# Mutations in a minibinder against Acinetobacter HpaR

The target was the homoprotocatechuate degradation regulator HpaR from Acinetobacter.

Target sequence: MTHQEDDFKFTRDSIALACSRARDAVVSNFSPHFLKWEITEQQWRVMRILYENEQLSLSELCQHSCIHKASMSRIITTLIERGWVNKQRDQVDTRSFNINLTEEGYQFVLNAQGVGHQIYEEIYQKYGRQKVKLLLEMLHDLEVVRKSG

Starting binder: QSAEEKLYEVLYIVAAAKPNSEQLKIHRSLHQQIIRLIKTAGPAEIEAEFREIVGEIKERLGLEELQPFIN

In silico complex, binder last:
């Protein structure tokens, strides 16, 4: 039985909920564009990660994106159907699959990332560049609490 | 400023560039080459290859903002 006054009294003090609400606030700036592009935020996240990496295994992609394997499988299937992602069996370790952008997927991210850059520049101006820098440092440092098993 | 730190700045410039359709394949090839160099090379290798790689990127993509990195 947990008896911690802060946990029971105030969800505002929950780091997990605070991070979720902050992510929602940032992502909400993209909603009109996601609607126009007919993608979800998770699909966009996967596309951006693949743009920043030459090739990733399915496991690596889940790890980089914080998307569970079952959800990732559905996302990859949809992106393949859109013609934006390739999935091929690894030639050395045939039990694994490699995921990469198609030429069309690569071009989509290139064309779309200018919108992303502009949105983040507006956030930086409104919130403060130094506060963003500190926030990122603190969020990266917070990962030390990860329970590894 | 080390060559590795400069290479991250070059990566940002290349990743944000807007190649035309004829340059798309070469843009991707050069972008991935930078990523691979950052991920796999040690500081000495980066230092040795830096000017040649950045010069090639600048010329093939017409990215004049890369000139200061090779001066």
């Amino acid at each position: 039985m947990t008896h911690q006054e802060d946990d029971f009294k105030f969800t505002r003090d929950s780091i997990a909920l605070a991070c979720s609400r902050a992510r929602d606030a940032v992502v909400s700036n993209f909603s009109p564009h996601f609607l126009k592009w007919e993608i979800t935020e998770q699909q966009w996240r996967v596309m951006r990660i693949l743009y920043e990496n030459e090739q990733l295994s399915l496991s690596e992609l889940c790890q980089h994106s914080c998307i569970h394997k079952a959800s990732m499988s559905r996302i990859i299937t949809t992106l393949i159907e859109r013609g934006w992602v390739n999935k091929q069996r690894d030639q050395v370790d045939t039990r694994s699959f490699n995921i990469n952008l198609t030429e069309e997927g690569y071009q989509f991210v290139l064309n779309a990332q200018g919108v992303g850059h502009q949105i983040y520049e507006e956030i930086y101006q409104k919130y403060g560049r130094q506060k963003v820098k500190l926030l990122l440092e603190m969020l990266h440092d917070l990962e030390v609490v990860r329970k590894s098993g | 400023q080390s060559a590795e730190e400069k290479l991250y700045e070059v990566l940002y410039i290349v990743a944000a560039a807007k190649p035309n359709s004829e340059q798309l394949k070469i843009h991707r090839s050069l972008h991935q080459q930078i990523i691979r160099l950052i991920k796999t090379a040690g500081p000495a290798e980066i230092e040795a290859e830096f000017r040649e790689i950045v010069g090639e990127i600048k010329e093939r993509l017409g990215l004049e903002e890369l000139q200061p990195f090779i001066n």

All structures were predicted, and each effect came from comparing computed interfaces, not from measurement.

## Step 1: Y12N and K39Y

Together, Y12N and K39Y were predicted to weaken binding greatly relative to the starting design, the initial reference. Y12 in binder helix 1 had grazed target H117, while K39 in helix 2 had hydrogen-bonded to target N53. The variant could not be placed reliably on the target, and neither mutation could be singled out as the cause.

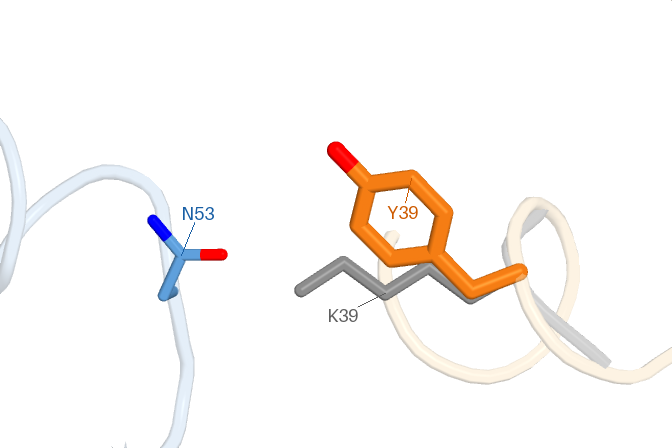
K39Y near target N53, overlaid on the earlier pose, with the old side chain gray, the new one orange and target residues blue. Here and below, any dashes link polar atoms that lie close in one sampled model; some don't hold up in repeat predictions, and the text doesn't count them.

## Step 2: E45T

With E45T, predicted binding was essentially unchanged. Neither side chain at this helix 3 position made a persistent target contact, and the mutation was not kept.

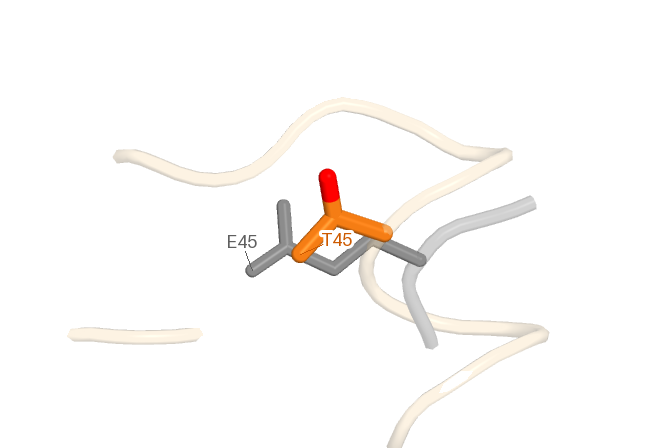
E45T, with no target residue close enough to draw.

## Step 3: L24E and R28P

The pair L24E and R28P was computed to be highly unfavorable. In binder helix 2, L24 had rested against target Y106 and Q107, and R28 had lain against Y106 while hydrogen-bonding to the L101 backbone. No dependable binding mode emerged. Burying a charge and putting proline in a helix were both plausible causes.

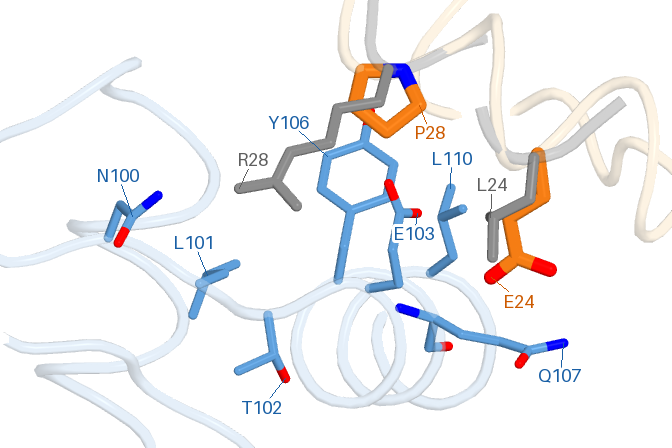
L24E and R28P overlaid on the earlier pose, near target L101, E103, Y106 and Q107.

## Step 4: I26T

I26T left predicted binding about the same and was not retained. Although in helix 2, this position had no lasting target contact with either side chain.

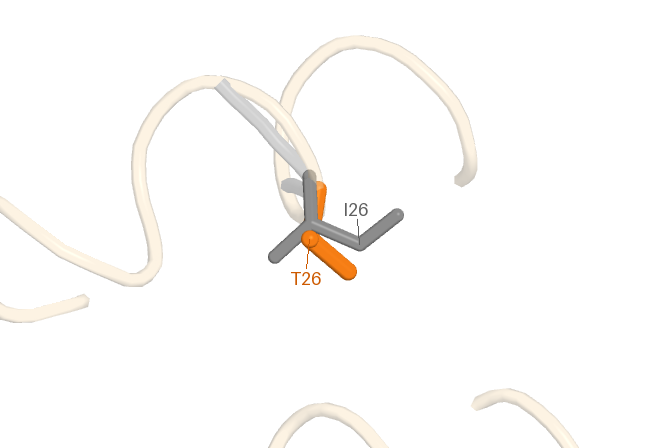
I26T, with no target residue within drawing range.

## Step 5: Y12D

The Y12D variant was expected to be a much stronger binder and became the reference. D12 only brushed target G114, where Y12 had grazed H117, but the surrounding contacts changed. Binder Y8 now lay against H117, and V14 and A15 against target L110. Binder P19 left L110, and the A15 backbone lost its hydrogen bonds to target Y51 and Q113. Removing the bulky ring may have let helix 1 settle more favorably.

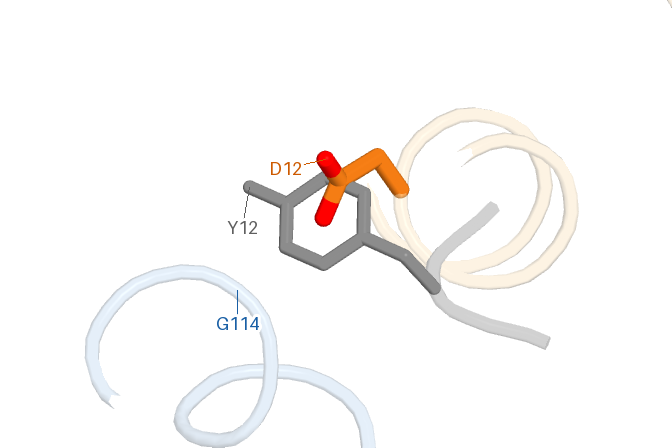
Y12D near target G114, with the old binder overlaid on the new pose.

## Step 6: A15L

Predicted binding was sharply reduced by A15L, which was dropped. Alanine had fitted against target L110, whereas leucine lay against Y51 and E52 in a shifted pose, its backbone hydrogen-bonding to Y51 and Q113. Binder Y8 and V14 lost their packing, S21 lost its hydrogen bond to target E103, and P19 returned to L110. The site apparently lacked room for leucine in the reference arrangement.

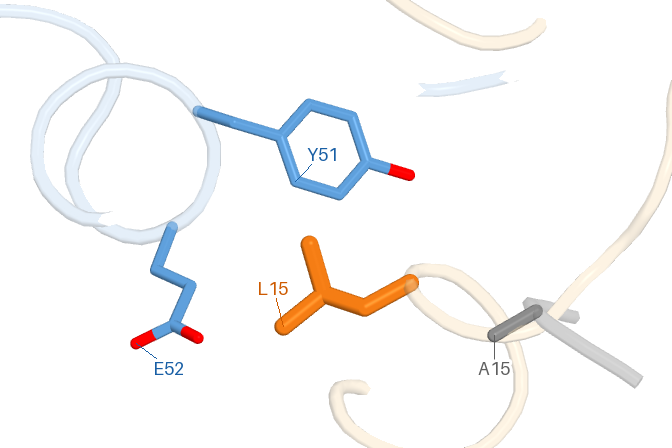
A15L near target Y51 and E52, with the old binder overlaid on the new pose.

## Step 7: V14T and I35R

Combining V14T and I35R was predicted to weaken binding substantially. The more polar T14 gave up valine's contact with target L110, while R35 in helix 2 pressed against target E52, which isoleucine had only skimmed. The binder's Y8, A15 and S21 contacts were also lost. Either mutation could have been responsible, and neither was kept.

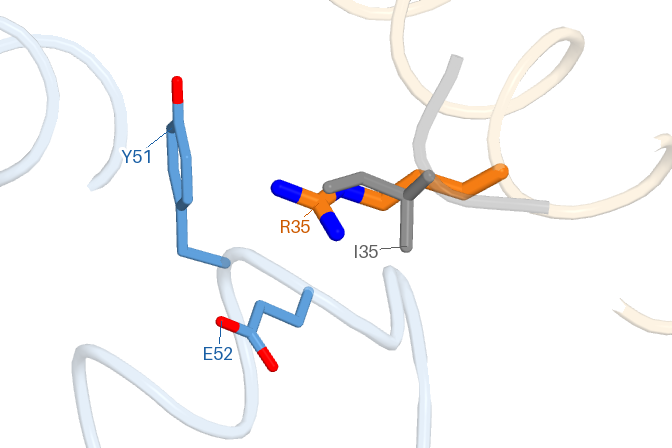
I35R beside target Y51 and E52.

## Step 8: S21D

S21D was computed to be strongly unfavorable and was discarded. Serine, at the start of helix 2, had hydrogen-bonded to target E103. Aspartate could not donate that bond and was probably repelled by the glutamate. It made only slight contact with target Q107, and the pose shifted, undoing the packing of binder Y8, V14 and A15.

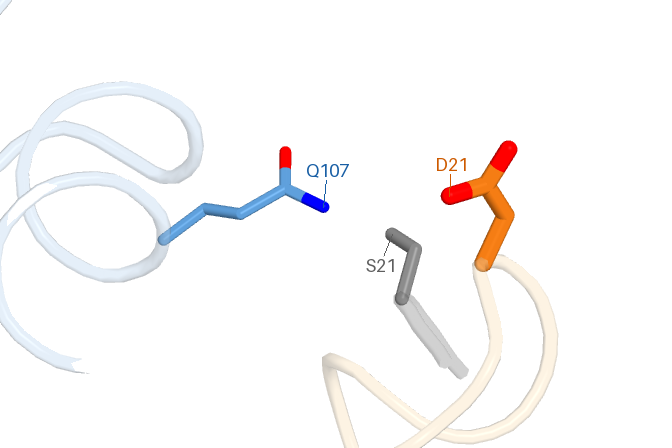
S21D near target Q107, with the old binder overlaid on the new pose.

## Step 9: A15I and H31L

With A15I and H31L, the design was expected to be a far weaker binder. A15 had sat against target L110 and H31, in helix 2, against target Y51, but the variant had no credible pose. Crowding at position 15 would agree with step 6, although H31L may have contributed.

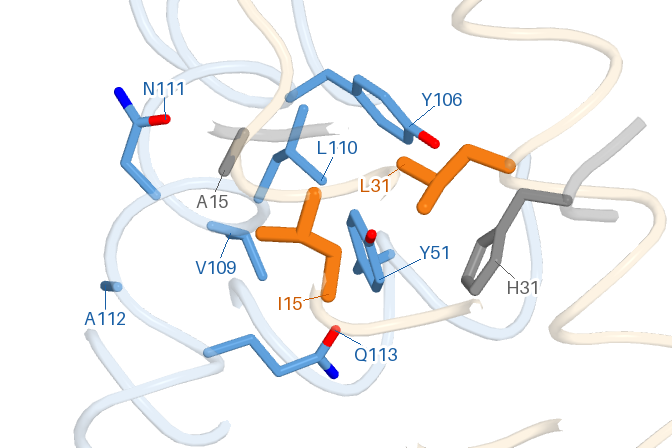
A15I and H31L overlaid on the earlier pose, near target Y51, Y106, L110 and Q113.

## Step 10: I35M

I35M greatly reduced predicted binding and was not adopted. Methionine made fuller contact with target E52, yet the binder's Y8, V14 and S21 contacts disappeared, and P19 again met target L110. As with arginine in step 7, a longer side chain here may have disturbed the fit elsewhere.

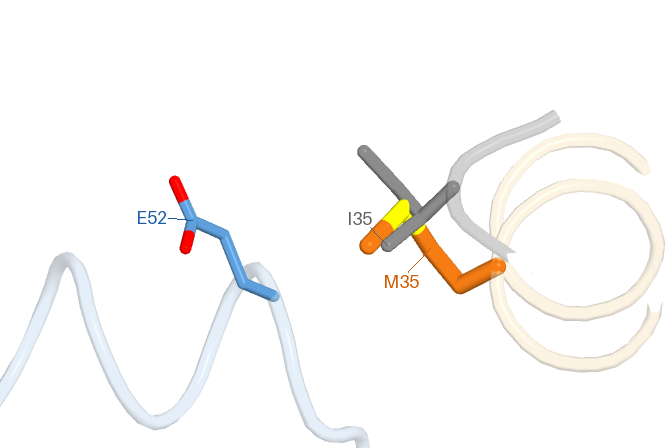
I35M beside target E52.

## Step 11: R28V

On its own, R28V was predicted to weaken binding severely, so arginine stayed. R28 had hydrogen-bonded to the target L101 backbone and lain along L101 and Y106. Valine has neither that reach nor a side-chain donor, which probably explained why no reliable pose was found.

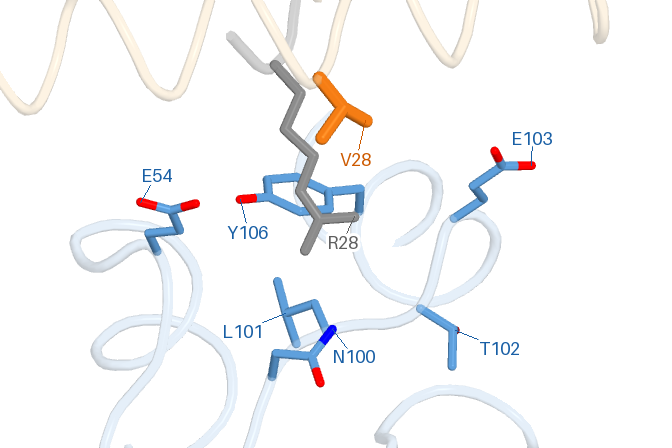
R28V near target L101, T102, E103 and Y106.

## Step 12: L11E and N20T

Predicted binding was improved by L11E with N20T, and the pair entered the reference. L11 in helix 1 had leaned on target L110 and Q113. Glutamate kept the L110 contact and added a hydrogen bond to target Y51, whose hydroxyl suits a carboxylate partner. Loop position 20 had no consistent target contact before or after. L11E was therefore the likelier contributor, but it was not tested alone.

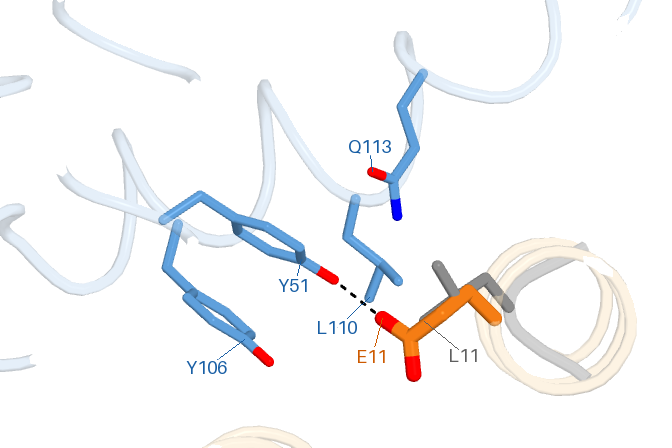
L11E among target Y51, Y106, L110 and Q113.

## Step 13: A15L and H31E

A15L paired with H31E was computed to be very unfavorable. The reference had placed A15 on target L110 and H31 on target Y51, whereas the variant's placement was uncertain. Because A15L alone had already fared poorly, the effect of replacing the histidine ring with a negative charge remained unknown.

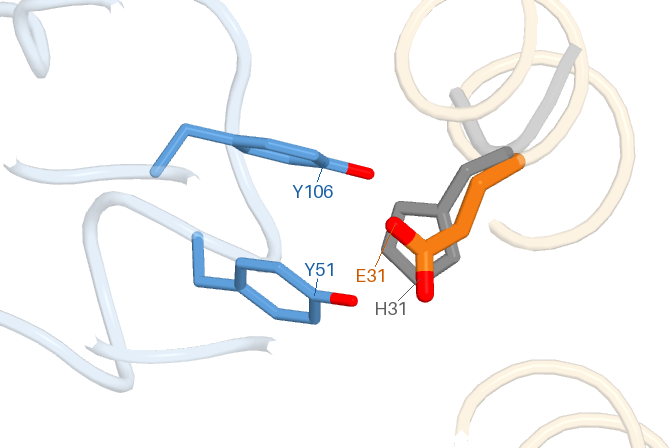
H31E overlaid on the earlier pose, near target Y51 and Y106.

## Step 14: A15L and R28W

The variant carrying A15L and R28W was expected to be a much weaker binder. It yielded no trustworthy complex. Tryptophan may have been unable to reproduce arginine's hydrogen bond to the target L101 backbone, but leucine crowding target L110 could also have accounted for the result.

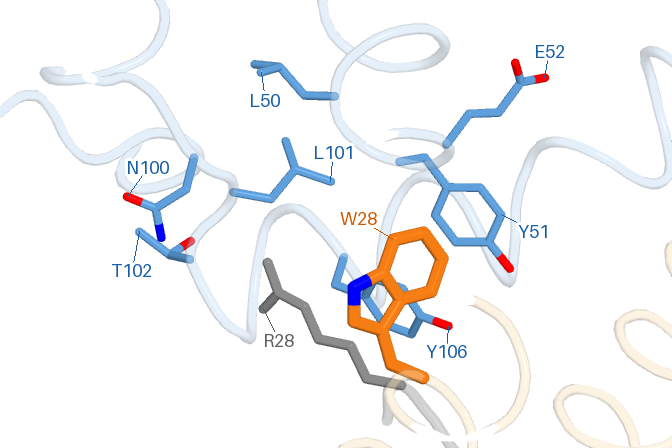
R28W overlaid on the earlier pose, near target Y51, L101 and Y106.

## Step 15: H27F

H27F was predicted to strengthen binding and was carried forward. Histidine, in helix 2, had both stacked against and hydrogen-bonded to target Y106. Phenylalanine gave up the bond but touched both Y106 and L110, suggesting that this patch favored a nonpolar ring. Binder H31 now hydrogen-bonded to Y106, perhaps compensating, and E11 gained packing against target Y51.

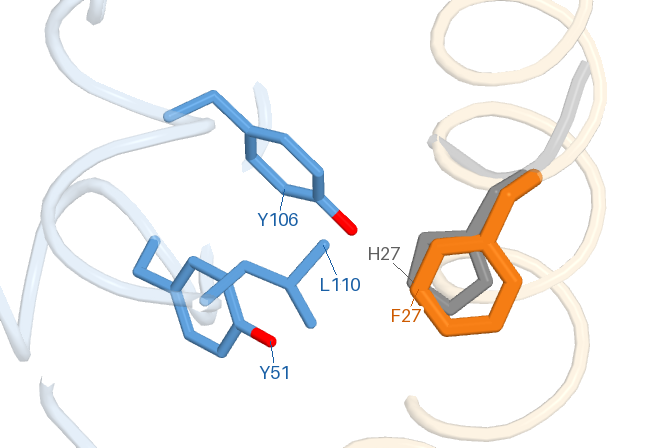
H27F near target Y51, Y106 and L110.

## Step 16: A15M

With A15M, predicted binding was greatly reduced, and the reference stood. Methionine still touched target L110, but binder E11 lost its packing on Y51, and S21 and L24 lost contact with target E103. Binder E5 also came near the like-charged target E121. A new salt bridge from R28 to E103 did not compensate. Even a flexible side chain appeared too large here.

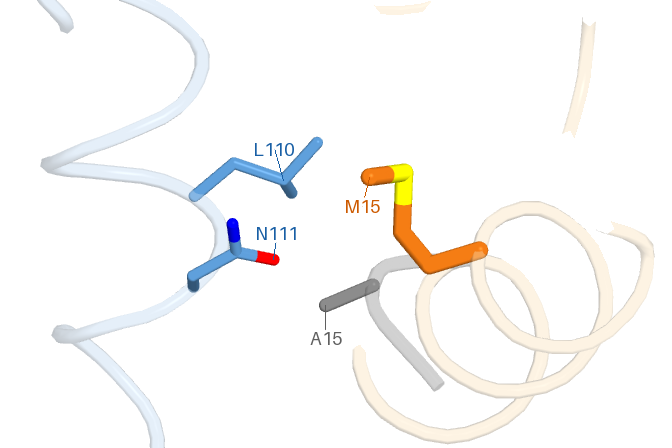
A15M beside target L110 and N111.

## The resulting design

The best design, from step 15, carried L11E, Y12D, N20T and H27F. It had a confidently modelled interface and was expected to be a much stronger binder than the starting design.

Final binder: QSAEEKLYEVEDIVAAAKPTSEQLKIFRSLHQQIIRLIKTAGPAEIEAEFREIVGEIKERLGLEELQPFIN

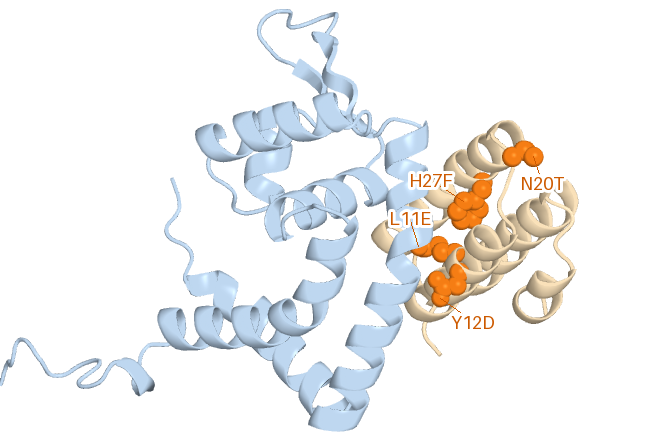
The final complex, with the target pale blue, the binder pale orange and side chains that differ from the start as orange spheres.

## What the predictions favored

The predictions favored close, largely nonpolar packing on target Y106 and L110, supplied by a small alanine at binder position 15, leucine at 24 and an aromatic ring at 27. Hydrogen bonds surrounded this patch. The long R28 reached the target L101 backbone, and the small donor S21 met E103. E11 bonded to target Y51 and Q113, while D12, favored over tyrosine, bonded in the final model to H117, against which binder Y8 also rested.

Binder H31 bridged target Y51 and Y106, Q32 bonded to the Y51 backbone, I35 lay on E52, and K39 bonded to N53. Side-chain needs at 11, 24, 31 and 39 were less certain, as these were never mutated alone, and positions 8 and 32 were not varied.

The changes to avoid were larger residues at 15, a negative charge at 21, loss of arginine at 28 and longer side chains at 35. Added local contact did not ensure better predicted binding, especially when Y8 left target H117 or S21 left E103.